# Computed nanobody variants against a CDI immunity protein domain

The target is a CDI immunity protein domain-containing protein from Gammaproteobacteria, and the sequence used may be one domain of it. The binder is a nanobody.

Target sequence: MNERLFEDIDCKNDPLWIAKEFFNSINGPLFIRSITYLVNGIGYGDEYFSCDFPDELDEDEEYFDGVKFRYHDDELVMSKNNFREYIVKACEKFKDLNPDRVREIDKILSDL

Starting nanobody sequence: QVQLQESGGGLVQPGGSLTLSCAASGYTRFIRYMGWFRQAPGKENEGVAAIRRSRGYTTYADSVKGRFTISRDNAKDTVYLRMNSLKPEDTAIYYCASLSGPSLDAEDHRYWGQGTQVTVSS

Folding the sequences together gives this model.
Amino acid sequence: MNERLFEDIDCKNDPLWIAKEFFNSINGPLFIRSITYLVNGIGYGDEYFSCDFPDELDEDEEYFDGVKFRYHDDELVMSKNNFREYIVKACEKFKDLNPDRVREIDKILSDL
Amino acid sequence: QVQLQESGGGLVQPGGSLTLSCAASGYTRFIRYMGWFRQAPGKENEGVAAIRRSRGYTTYADSVKGRFTISRDNAKDTVYLRMNSLKPEDTAIYYCASLSGPSLDAEDHRYWGQGTQVTVSS
Repeated sequence: MNERLFEDIDCKNDPLWIAKEFFNSINGPLFIRSITYLVNGIGYGDEYFSCDFPDELDEDEEYFDGVKFRYHDDELVMSKNNFREYIVKACEKFKDLNPDRVREIDKILSDL
Repeated sequence: QVQLQESGGGLVQPGGSLTLSCAASGYTRFIRYMGWFRQAPGKENEGVAAIRRSRGYTTYADSVKGRFTISRDNAKDTVYLRMNSLKPEDTAIYYCASLSGPSLDAEDHRYWGQGTQVTVSS
């Protein structure tokens, strides 16, 4: 895929740039499965990017209230409402890029 | 950049027990799930069990529920599969895997180990 879900990311002035880079990173063959995990509160990521939820924390880990995105050494904690908004935005762009996957995405979005 | 090393396989009689270990090394901080798959001769890969690194939530295949227990030691980046009441149909190569989610679907893997043979035979 040459096209991104979120374009023109300004990491200097956009407070949500970490989350946008995360969604761009999962834009590929496993996008739908990744989104299905996230809408069910199941963390997903690799060595460079991740999305995590508070119920996944062990007792000795630092608490956060919301949804935590990581890009390398940078972190962003986003509200659950903003998280839902950006999942929808990522999914709508994914549908534009993958018209054969629209029904699967709509099913996921109907459960939000 | 993640390596998975299985150990603990072997030959055991029906009704016996074995414990498999899987040590992860490399960039293990991102690993969310680890699990076990097995491949018997002439059969497709089958998910056996998975455990979430945080909180230790587990998933088991129906064929092993009540007999197998997956556990983890996060300080050692190691997971274990304790296999009790072993049957001949448990004979397989057992593979450790890192997984992106809780399902026992091999398509969710990120890294595989080399495998360890378990043979249940009299």

Residues are numbered sequentially along each chain as shown, not by an antibody scheme. All structures and outcomes here were computed, not measured, and the predicted effects on binding may be mistaken.

## The site and the starting interface

Proteins of this family protect bacteria from toxins delivered by neighboring cells on contact. The target site combines a greasy, partly aromatic patch (L30, Y37, L38, I42, Y44) with many acids (D46, E47, D52, D55, E56, D58, E61). Two arginines, R33 and R70, supply positive charge.

In the starting model, binder CDR1 placed F30 against target E47 and R32 in a salt bridge with D52. In CDR2, binder R52 paired with E56, while R55 lay against E56 and hydrogen-bonded to the backbone of D55 and L57. In CDR3, binder S100 sat against Y44 and P102 against Y37 and I42. Binder D105, E107 and D108 all formed salt bridges with target R33. Each mutant below was built from the best design so far, beginning with this one.

## G101K/S103T

This mutant changed two CDR3 residues, G101 to lysine and S103 to threonine. It scored far below the starting design, which was kept. Before the edits, G101 only grazed target Y37, and S103 made similarly slight contact with R33 and Y37. Afterward the model could not place the binder with confidence, so no new contacts can be read. Lysine's positive charge near target R33 may have been unfavorable, but the two edits were not separated.

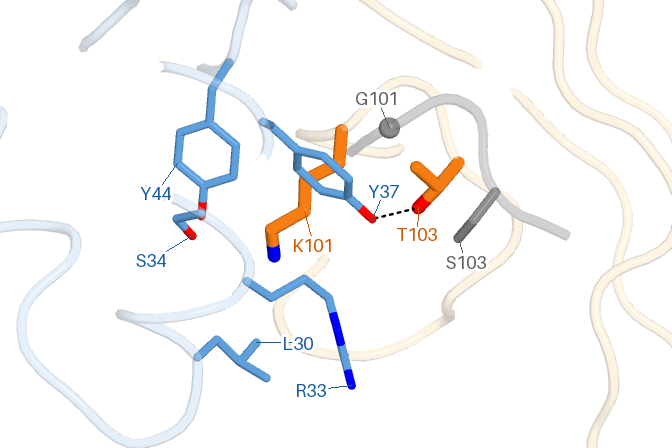
Close-up of G101K/S103T, with the old side chains in gray, the new ones in orange and target residues L30, R33, S34, Y37 and Y44 in blue. Only one of the repeated predictions is pictured each time, with dashes for its possible hydrogen bonds; the discussion ignores those that don't recur across predictions.

## G101E

Here G101 alone became glutamate. The mutant scored below the best design so far and was not carried forward. The glycine's slight contact with target Y37 gave way to an uncertain placement. Glutamate could in principle have paired with nearby R33, yet no such contact was confidently modelled. A charged side chain may simply suit the neighboring Y37 and Y44 poorly.

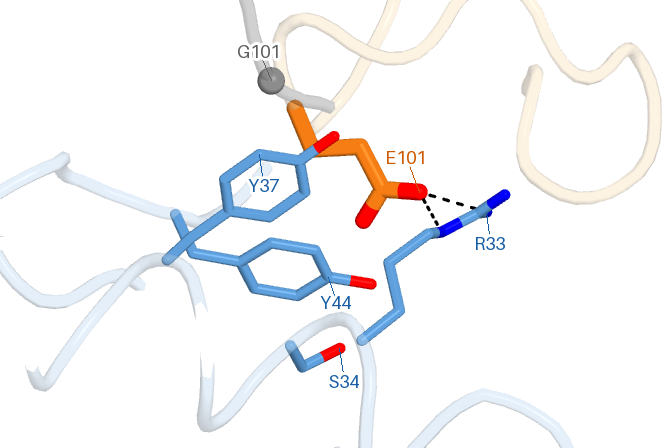
Close-up of G101E, with target residues R33, S34, Y37 and Y44.

## F30H/R32N

Two CDR1 residues changed together, F30 to histidine and R32 to asparagine. The mutant scored far below the best design so far, which remained the starting design. Previously F30 rested on target E47, while R32 lay against G43 and formed a salt bridge with D52. No trustworthy pose remained after the edits. Asparagine has no charge with which to keep the D52 pairing, a likely part of the loss, though the share owed to each edit is unknown.

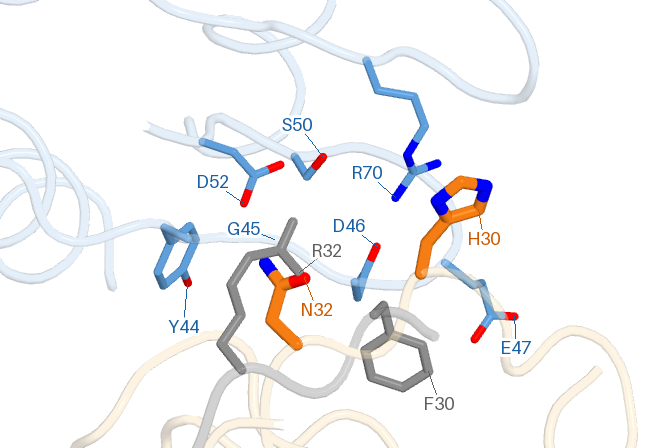
Close-up of F30H/R32N, with target residues Y44, G45, D46, E47, S50, D52 and R70.

## Y57V/G101F

This mutant joined a CDR2 edit, Y57 to valine, with a CDR3 edit, G101 to phenylalanine. It scored above the starting design and became the best design so far. Neither Y57 nor V57 had a lasting contact with the target. F101, by contrast, lay against R33, S34, Y37 and Y44, where glycine had only grazed Y37. Elsewhere, R52 lost its salt bridge with E56, R55 its packing against E56, and Y111 its hydrogen bond to E47. The large, apolar ring probably helped by covering more of the aromatic patch, but the pair was not tested apart.

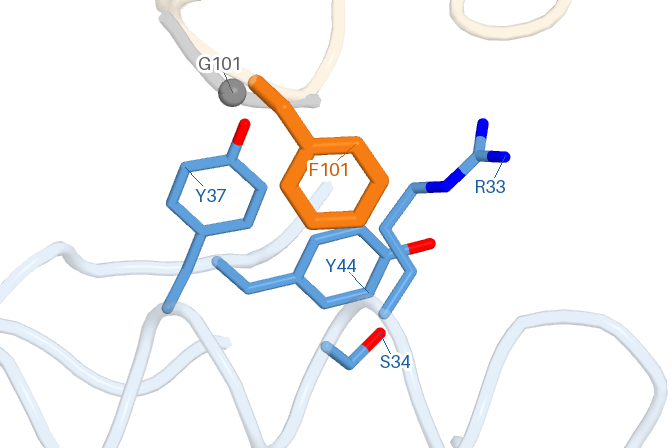
Close-up of the G101F edit, with target residues R33, S34, Y37 and Y44.

## D108Q

In CDR3, D108 became glutamine. The mutant scored above the best design so far and replaced it. D108 had formed a salt bridge with target R33, whereas Q108 made only marginal contact with L30. Binder R32 gained a hydrogen bond to S50 but came near the like-charged R70, and Y33 gained one to the backbone of G43. R32 left G43 and Y44, and F101 left R33. Binder D105 still paired with R33, which may be why the second acid was dispensable. The contacts do not clearly explain why its removal was predicted to help.

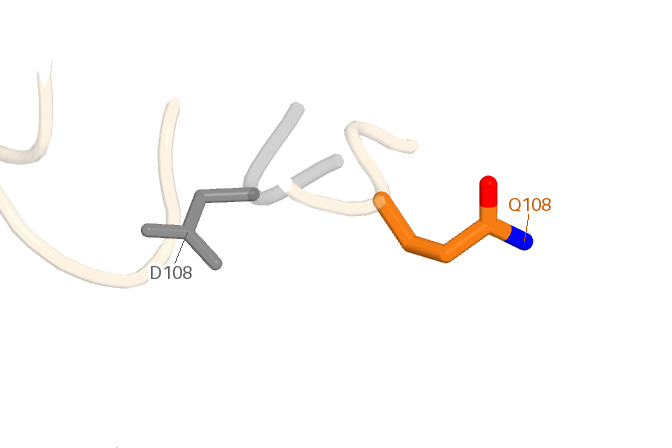
Close-up of D108Q, with the old binder laid onto the new pose and no target residue close enough to be drawn.

## S100H

S100, in CDR3, became histidine. The mutant scored far below the best design so far and was set aside. The serine had touched target Y44 and bonded to G45 twice, once between backbones and once from its side chain to the G45 backbone. Histidine kept only the Y44 contact. R32 also exchanged its hydrogen bond to S50 for contacts with G43, Y44 and the C51 backbone. The bulkier side chain probably could not fit as closely against G45.

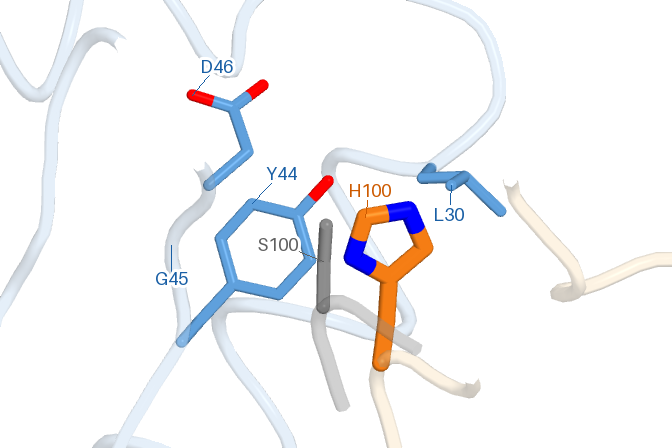
Close-up of S100H, with target residues L30, Y44, G45 and D46.

## Y33F/R52Y

This mutant paired a CDR1 edit, Y33 to phenylalanine, with a CDR2 edit, R52 to tyrosine. It scored below the best design so far, which stood. Y33 had hydrogen-bonded to E56 and to the backbone of G43; F33 lay against I42 instead. R52 had formed a salt bridge with E56, which Y52 replaced with a hydrogen bond. The whole binder shifted, and S54 lost its hydrogen bond to E61. Losing a hydroxyl and a positive charge beside acidic E56 is a plausible cause, with the two effects unseparated.

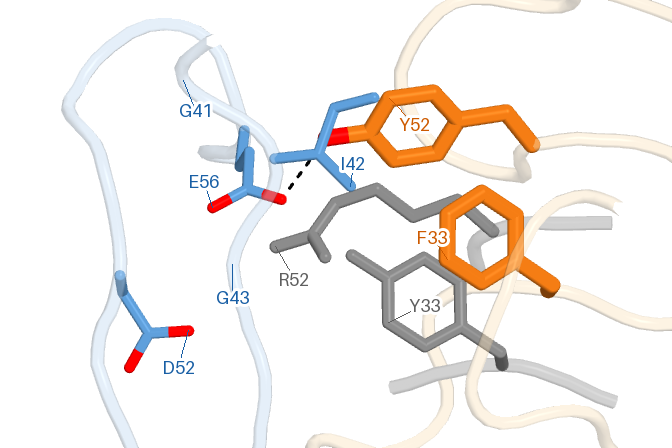
Close-up of Y33F/R52Y, with target residues G41, I42, G43, D52 and E56.

## F101V

The phenylalanine now at 101 in CDR3 was changed to valine. The mutant scored far below the best design so far, so F101 stayed. That ring had lain against target S34, Y37, L38, G43 and Y44. With valine, the binder's position became too uncertain to read. Valine is also apolar, which suggests that size, aromaticity or both mattered here.

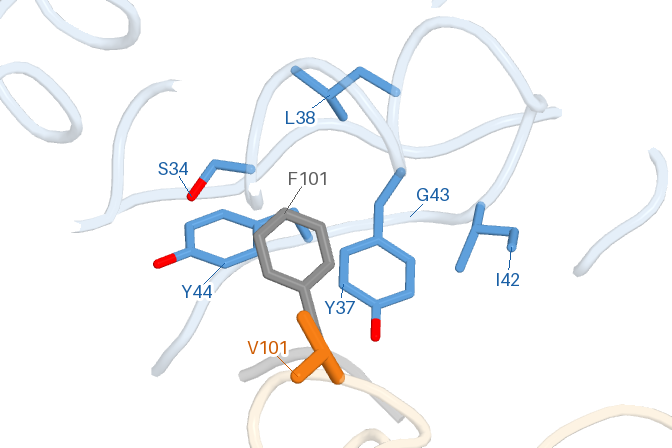
Close-up of F101V, with target residues S34, Y37, L38, I42, G43 and Y44.

## F30V

In CDR1, F30 became valine. The mutant scored far below the best design so far and was dropped. F30 had covered target D46 and E47, and the model offered no dependable arrangement for its replacement. Valine is apolar but much smaller, so it probably could not cover the same surface.

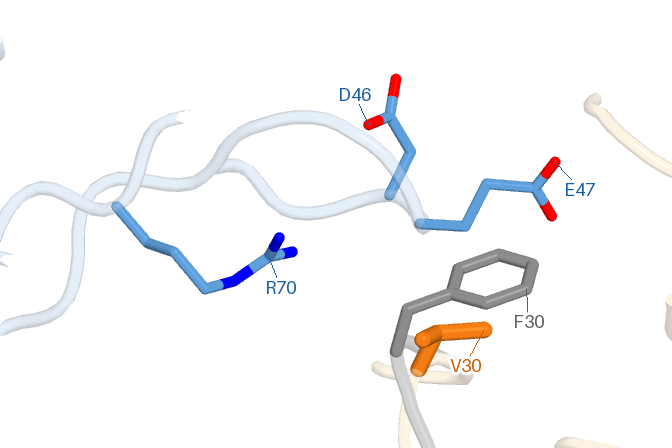
Close-up of F30V, with target residues D46, E47 and R70.

## S54D/F101N

This mutant changed S54 in CDR2 to aspartate and F101 in CDR3 to asparagine. It scored far below the best design so far, which was retained. S54 had hydrogen-bonded to target E61, and F101 had lain against S34, Y37, L38, G43 and Y44. Neither new residue could be placed reliably. Aspartate would bring a negative charge toward acidic E61, and asparagine is a small, polar substitute for a large ring. Either could have contributed.

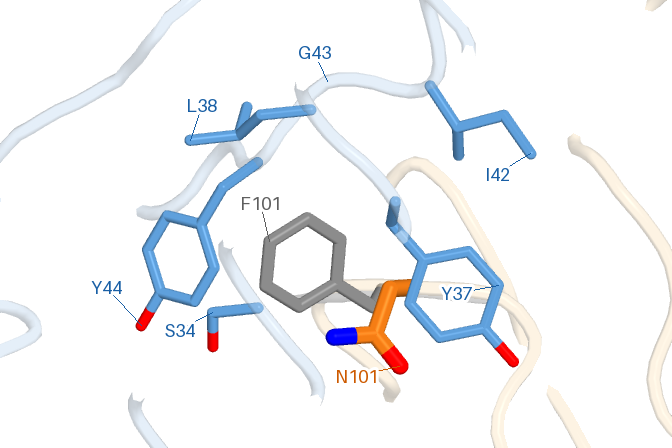
Close-up of the F101N edit, with target residues S34, Y37, L38, I42, G43 and Y44.

## S100Y

S100 was changed again, this time to tyrosine. The mutant scored far below the best design so far and was not adopted. Y100 lay against target L30 and Y44, but both of the serine's hydrogen bonds with G45 were gone. R32 lost its bond to S50, and Y33 its bond to the G43 backbone. As with histidine, the added bulk probably disturbed the close approach to G45, and the extra contact with L30 did not make up for it.

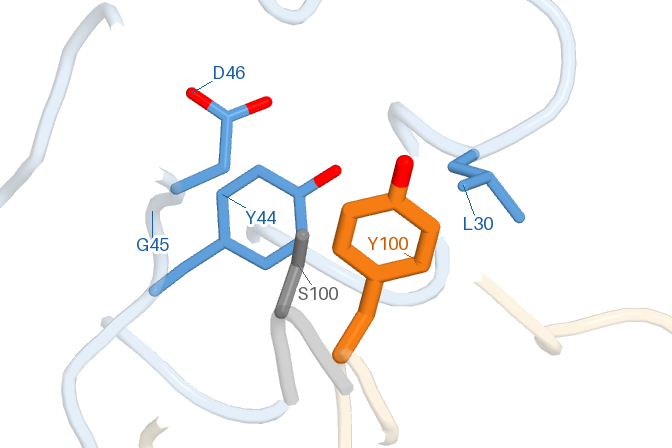
Close-up of S100Y, with target residues L30, Y44, G45 and D46.

## R110H

Near the end of CDR3, R110 became histidine. The mutant scored far below the best design so far, which was kept. Neither side chain held a lasting contact with the target in these models. The changes lay elsewhere: R32 lost its hydrogen bond to S50, Y33 lost its bond to the G43 backbone, and S54 bonded to the backbone of E56. These shifts do not account for so large a predicted drop.

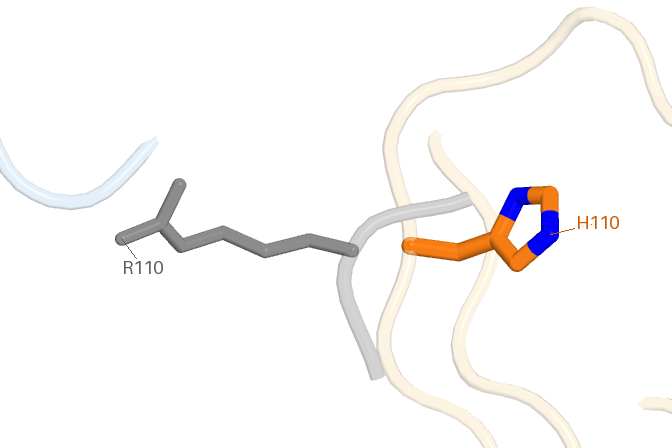
Close-up of R110H, with the old binder laid onto the new pose and no target residue close enough to be drawn.

## R29D

In CDR1, R29 became aspartate. The mutant scored above the best design so far and took its place. Neither arginine nor aspartate had a lasting contact with the target, and no other contact change was seen. The contacts therefore leave the predicted gain unexplained.

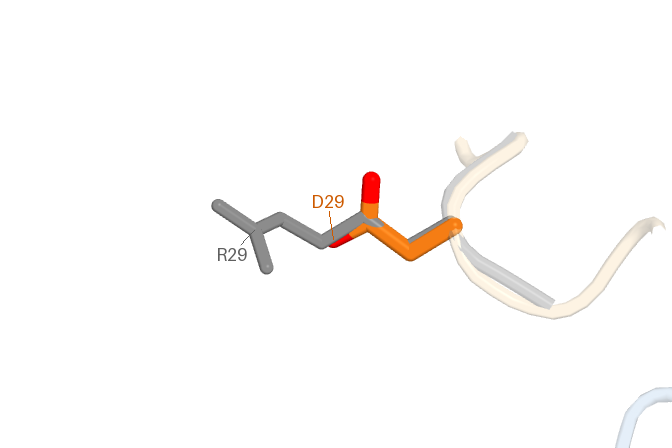
Close-up of R29D, with no target residue close enough to be drawn.

## H109V

H109, in CDR3, became valine. The mutant scored level with the best design so far and was not carried forward. Neither side chain held on to the target, although the neighboring E107 came to rest against L30. The even result fits a position that points to no direct role at the interface.

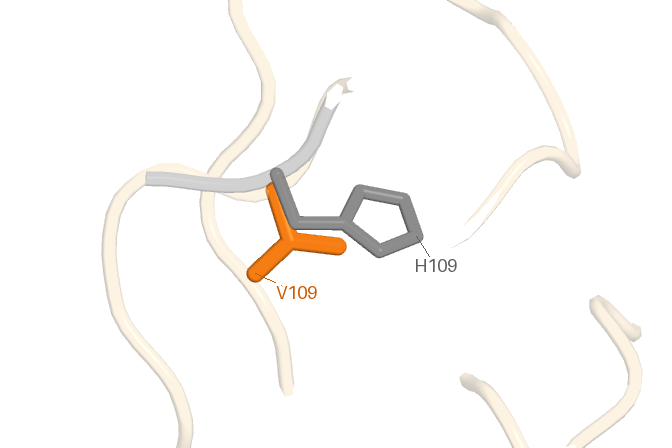
Close-up of H109V, with no target residue close enough to be drawn.

## H109V/R110L

The same H109V edit was joined by R110 to leucine, also in CDR3. The mutant scored above the best design so far and became the new one. V109 again lacked a lasting contact. R110 had lain against target D46 and formed a salt bridge with E47; L110 kept only the D46 contact. E107 gained L30, while S100 lost its side-chain bond to the G45 backbone. Since H109V alone made no difference, the predicted gain points to R110L or to the combination. The contacts do not show why losing a salt bridge would help.

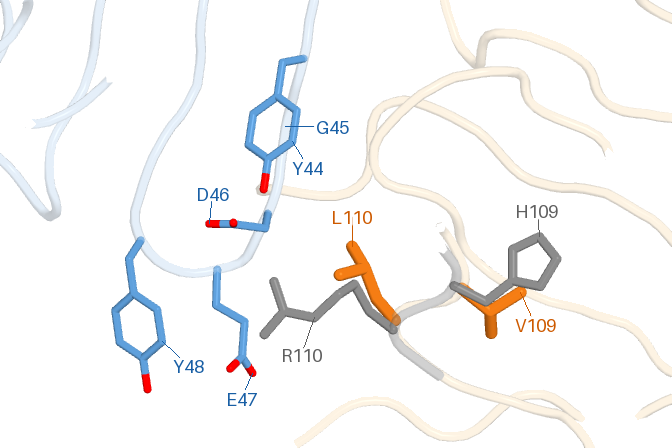
Close-up of H109V/R110L, with target residues Y44, G45, D46, E47 and Y48.

## R32F/L99Q

This mutant changed R32 in CDR1 to phenylalanine and L99 in CDR3 to glutamine. It scored below the best design so far, which stayed in place. R32 had hydrogen-bonded to S50 and paired with D52, despite sitting near R70. F32 lay against G45 and S50 instead, while residue 99 made only slight contact with G45 in either form. Y111 also lost its hydrogen bond to E47. Losing the charge opposite D52 is a reasonable explanation, though L99Q may have contributed.

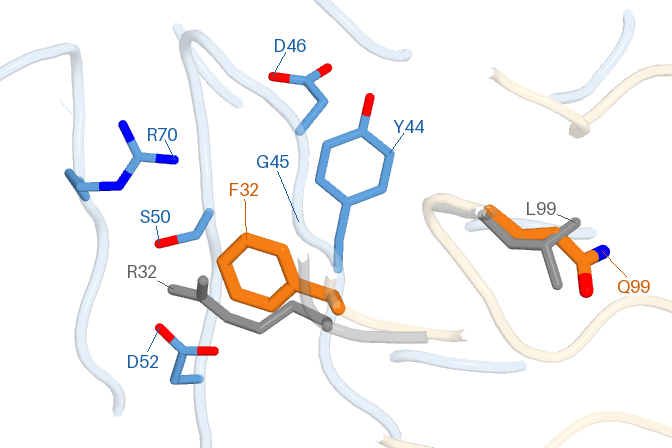
Close-up of R32F/L99Q, with target residues Y44, G45, D46, S50, D52 and R70.

## R55H

In CDR2, R55 became histidine. The mutant scored below the best design so far and was left out. H55 still lay against target E56 and hydrogen-bonded to the backbone of L57. The binder backbone at this position, however, lost its hydrogen bonds to E56 and D58. Histidine is also smaller and less strongly charged than arginine, a likely disadvantage among D55, E56 and D58.

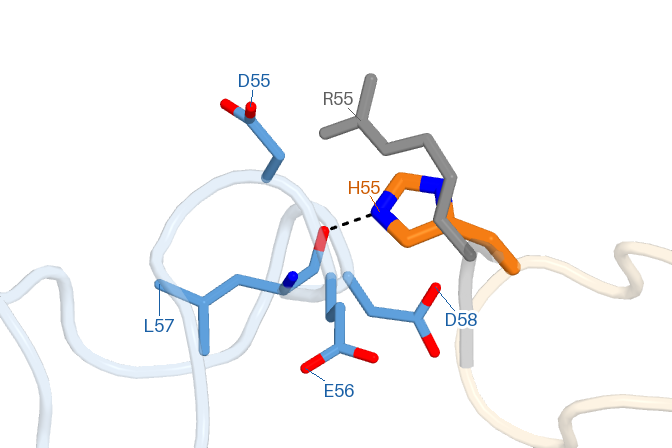
Close-up of R55H, with target residues D55, E56, L57 and D58.

## F101Y

F101 in CDR3 became tyrosine, which adds a single hydroxyl to the ring. The mutant scored far below the best design so far, which again stood. F101 had lain against target S34, Y37, L38, G43 and Y44, and no confident placement was found for Y101. The ring was preserved, so the added polar group may have been poorly tolerated against this largely greasy surface.

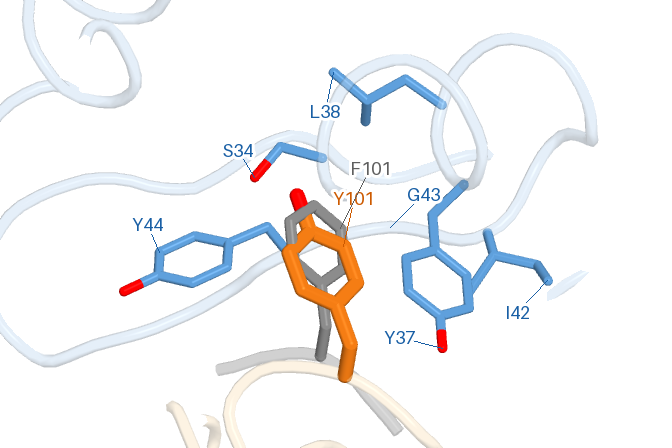
Close-up of F101Y, with target residues S34, Y37, L38, I42, G43 and Y44.

## Overall best design

The overall best design was the H109V/R110L mutant, which also carried R29D, Y57V, G101F and D108Q. It scored far above the starting design, and its predicted interface was modelled with confidence.

Final nanobody sequence: QVQLQESGGGLVQPGGSLTLSCAASGYTDFIRYMGWFRQAPGKENEGVAAIRRSRGVTTYADSVKGRFTISRDNAKDTVYLRMNSLKPEDTAIYYCASLSFPSLDAEQVLYWGQGTQVTVSS

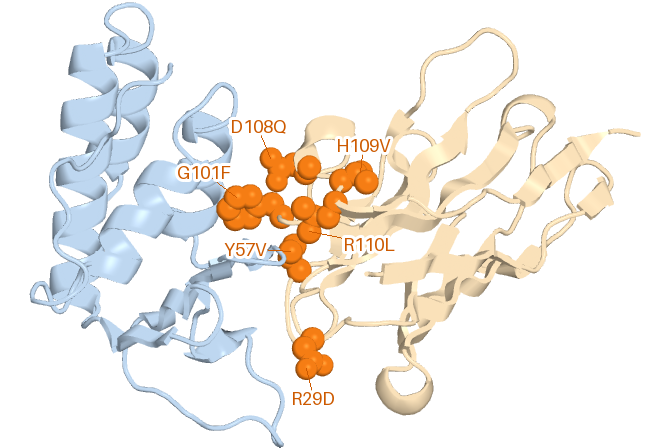
The whole final complex, with the target in pale blue, the binder in pale orange and the side chains that differ from the start as orange spheres.

## What this target wants from a binder

The predictions favor a large, purely apolar ring at binder position 101, set against target S34, Y37, L38, G43 and Y44. Valine and tyrosine each scored far below phenylalanine there. Asparagine also did, though alongside S54D. Lysine and glutamate did not improve on the original glycine, although lysine came with S103T.

At position 30, phenylalanine is favored over the smaller valine for covering D46 and E47. Position 100 favors a small residue: serine allows close backbone pairing with G45, while histidine and tyrosine scored far lower.

Positive charge suits the acidic side of the site. Arginine at 55 is favored over histidine near D55, E56 and D58. Arginines at 32, facing D52, and 52, facing E56, also appear useful, but their replacements were tested only alongside other edits.

Not every salt bridge was worth keeping. Glutamine was favored over aspartate at 108, despite the lost pairing with R33. At 110, leucine looks promising and histidine looks poor, for reasons the contacts do not reveal. The gain from aspartate at 29 is equally unexplained, so it is better treated as an observation than as a rule.

For this target, the predictions favor keeping the apolar ring at 101, the small residue at 100 and the arginines facing the acids. They advise against placing polar or undersized side chains on the greasy patch, or bulk beside G45.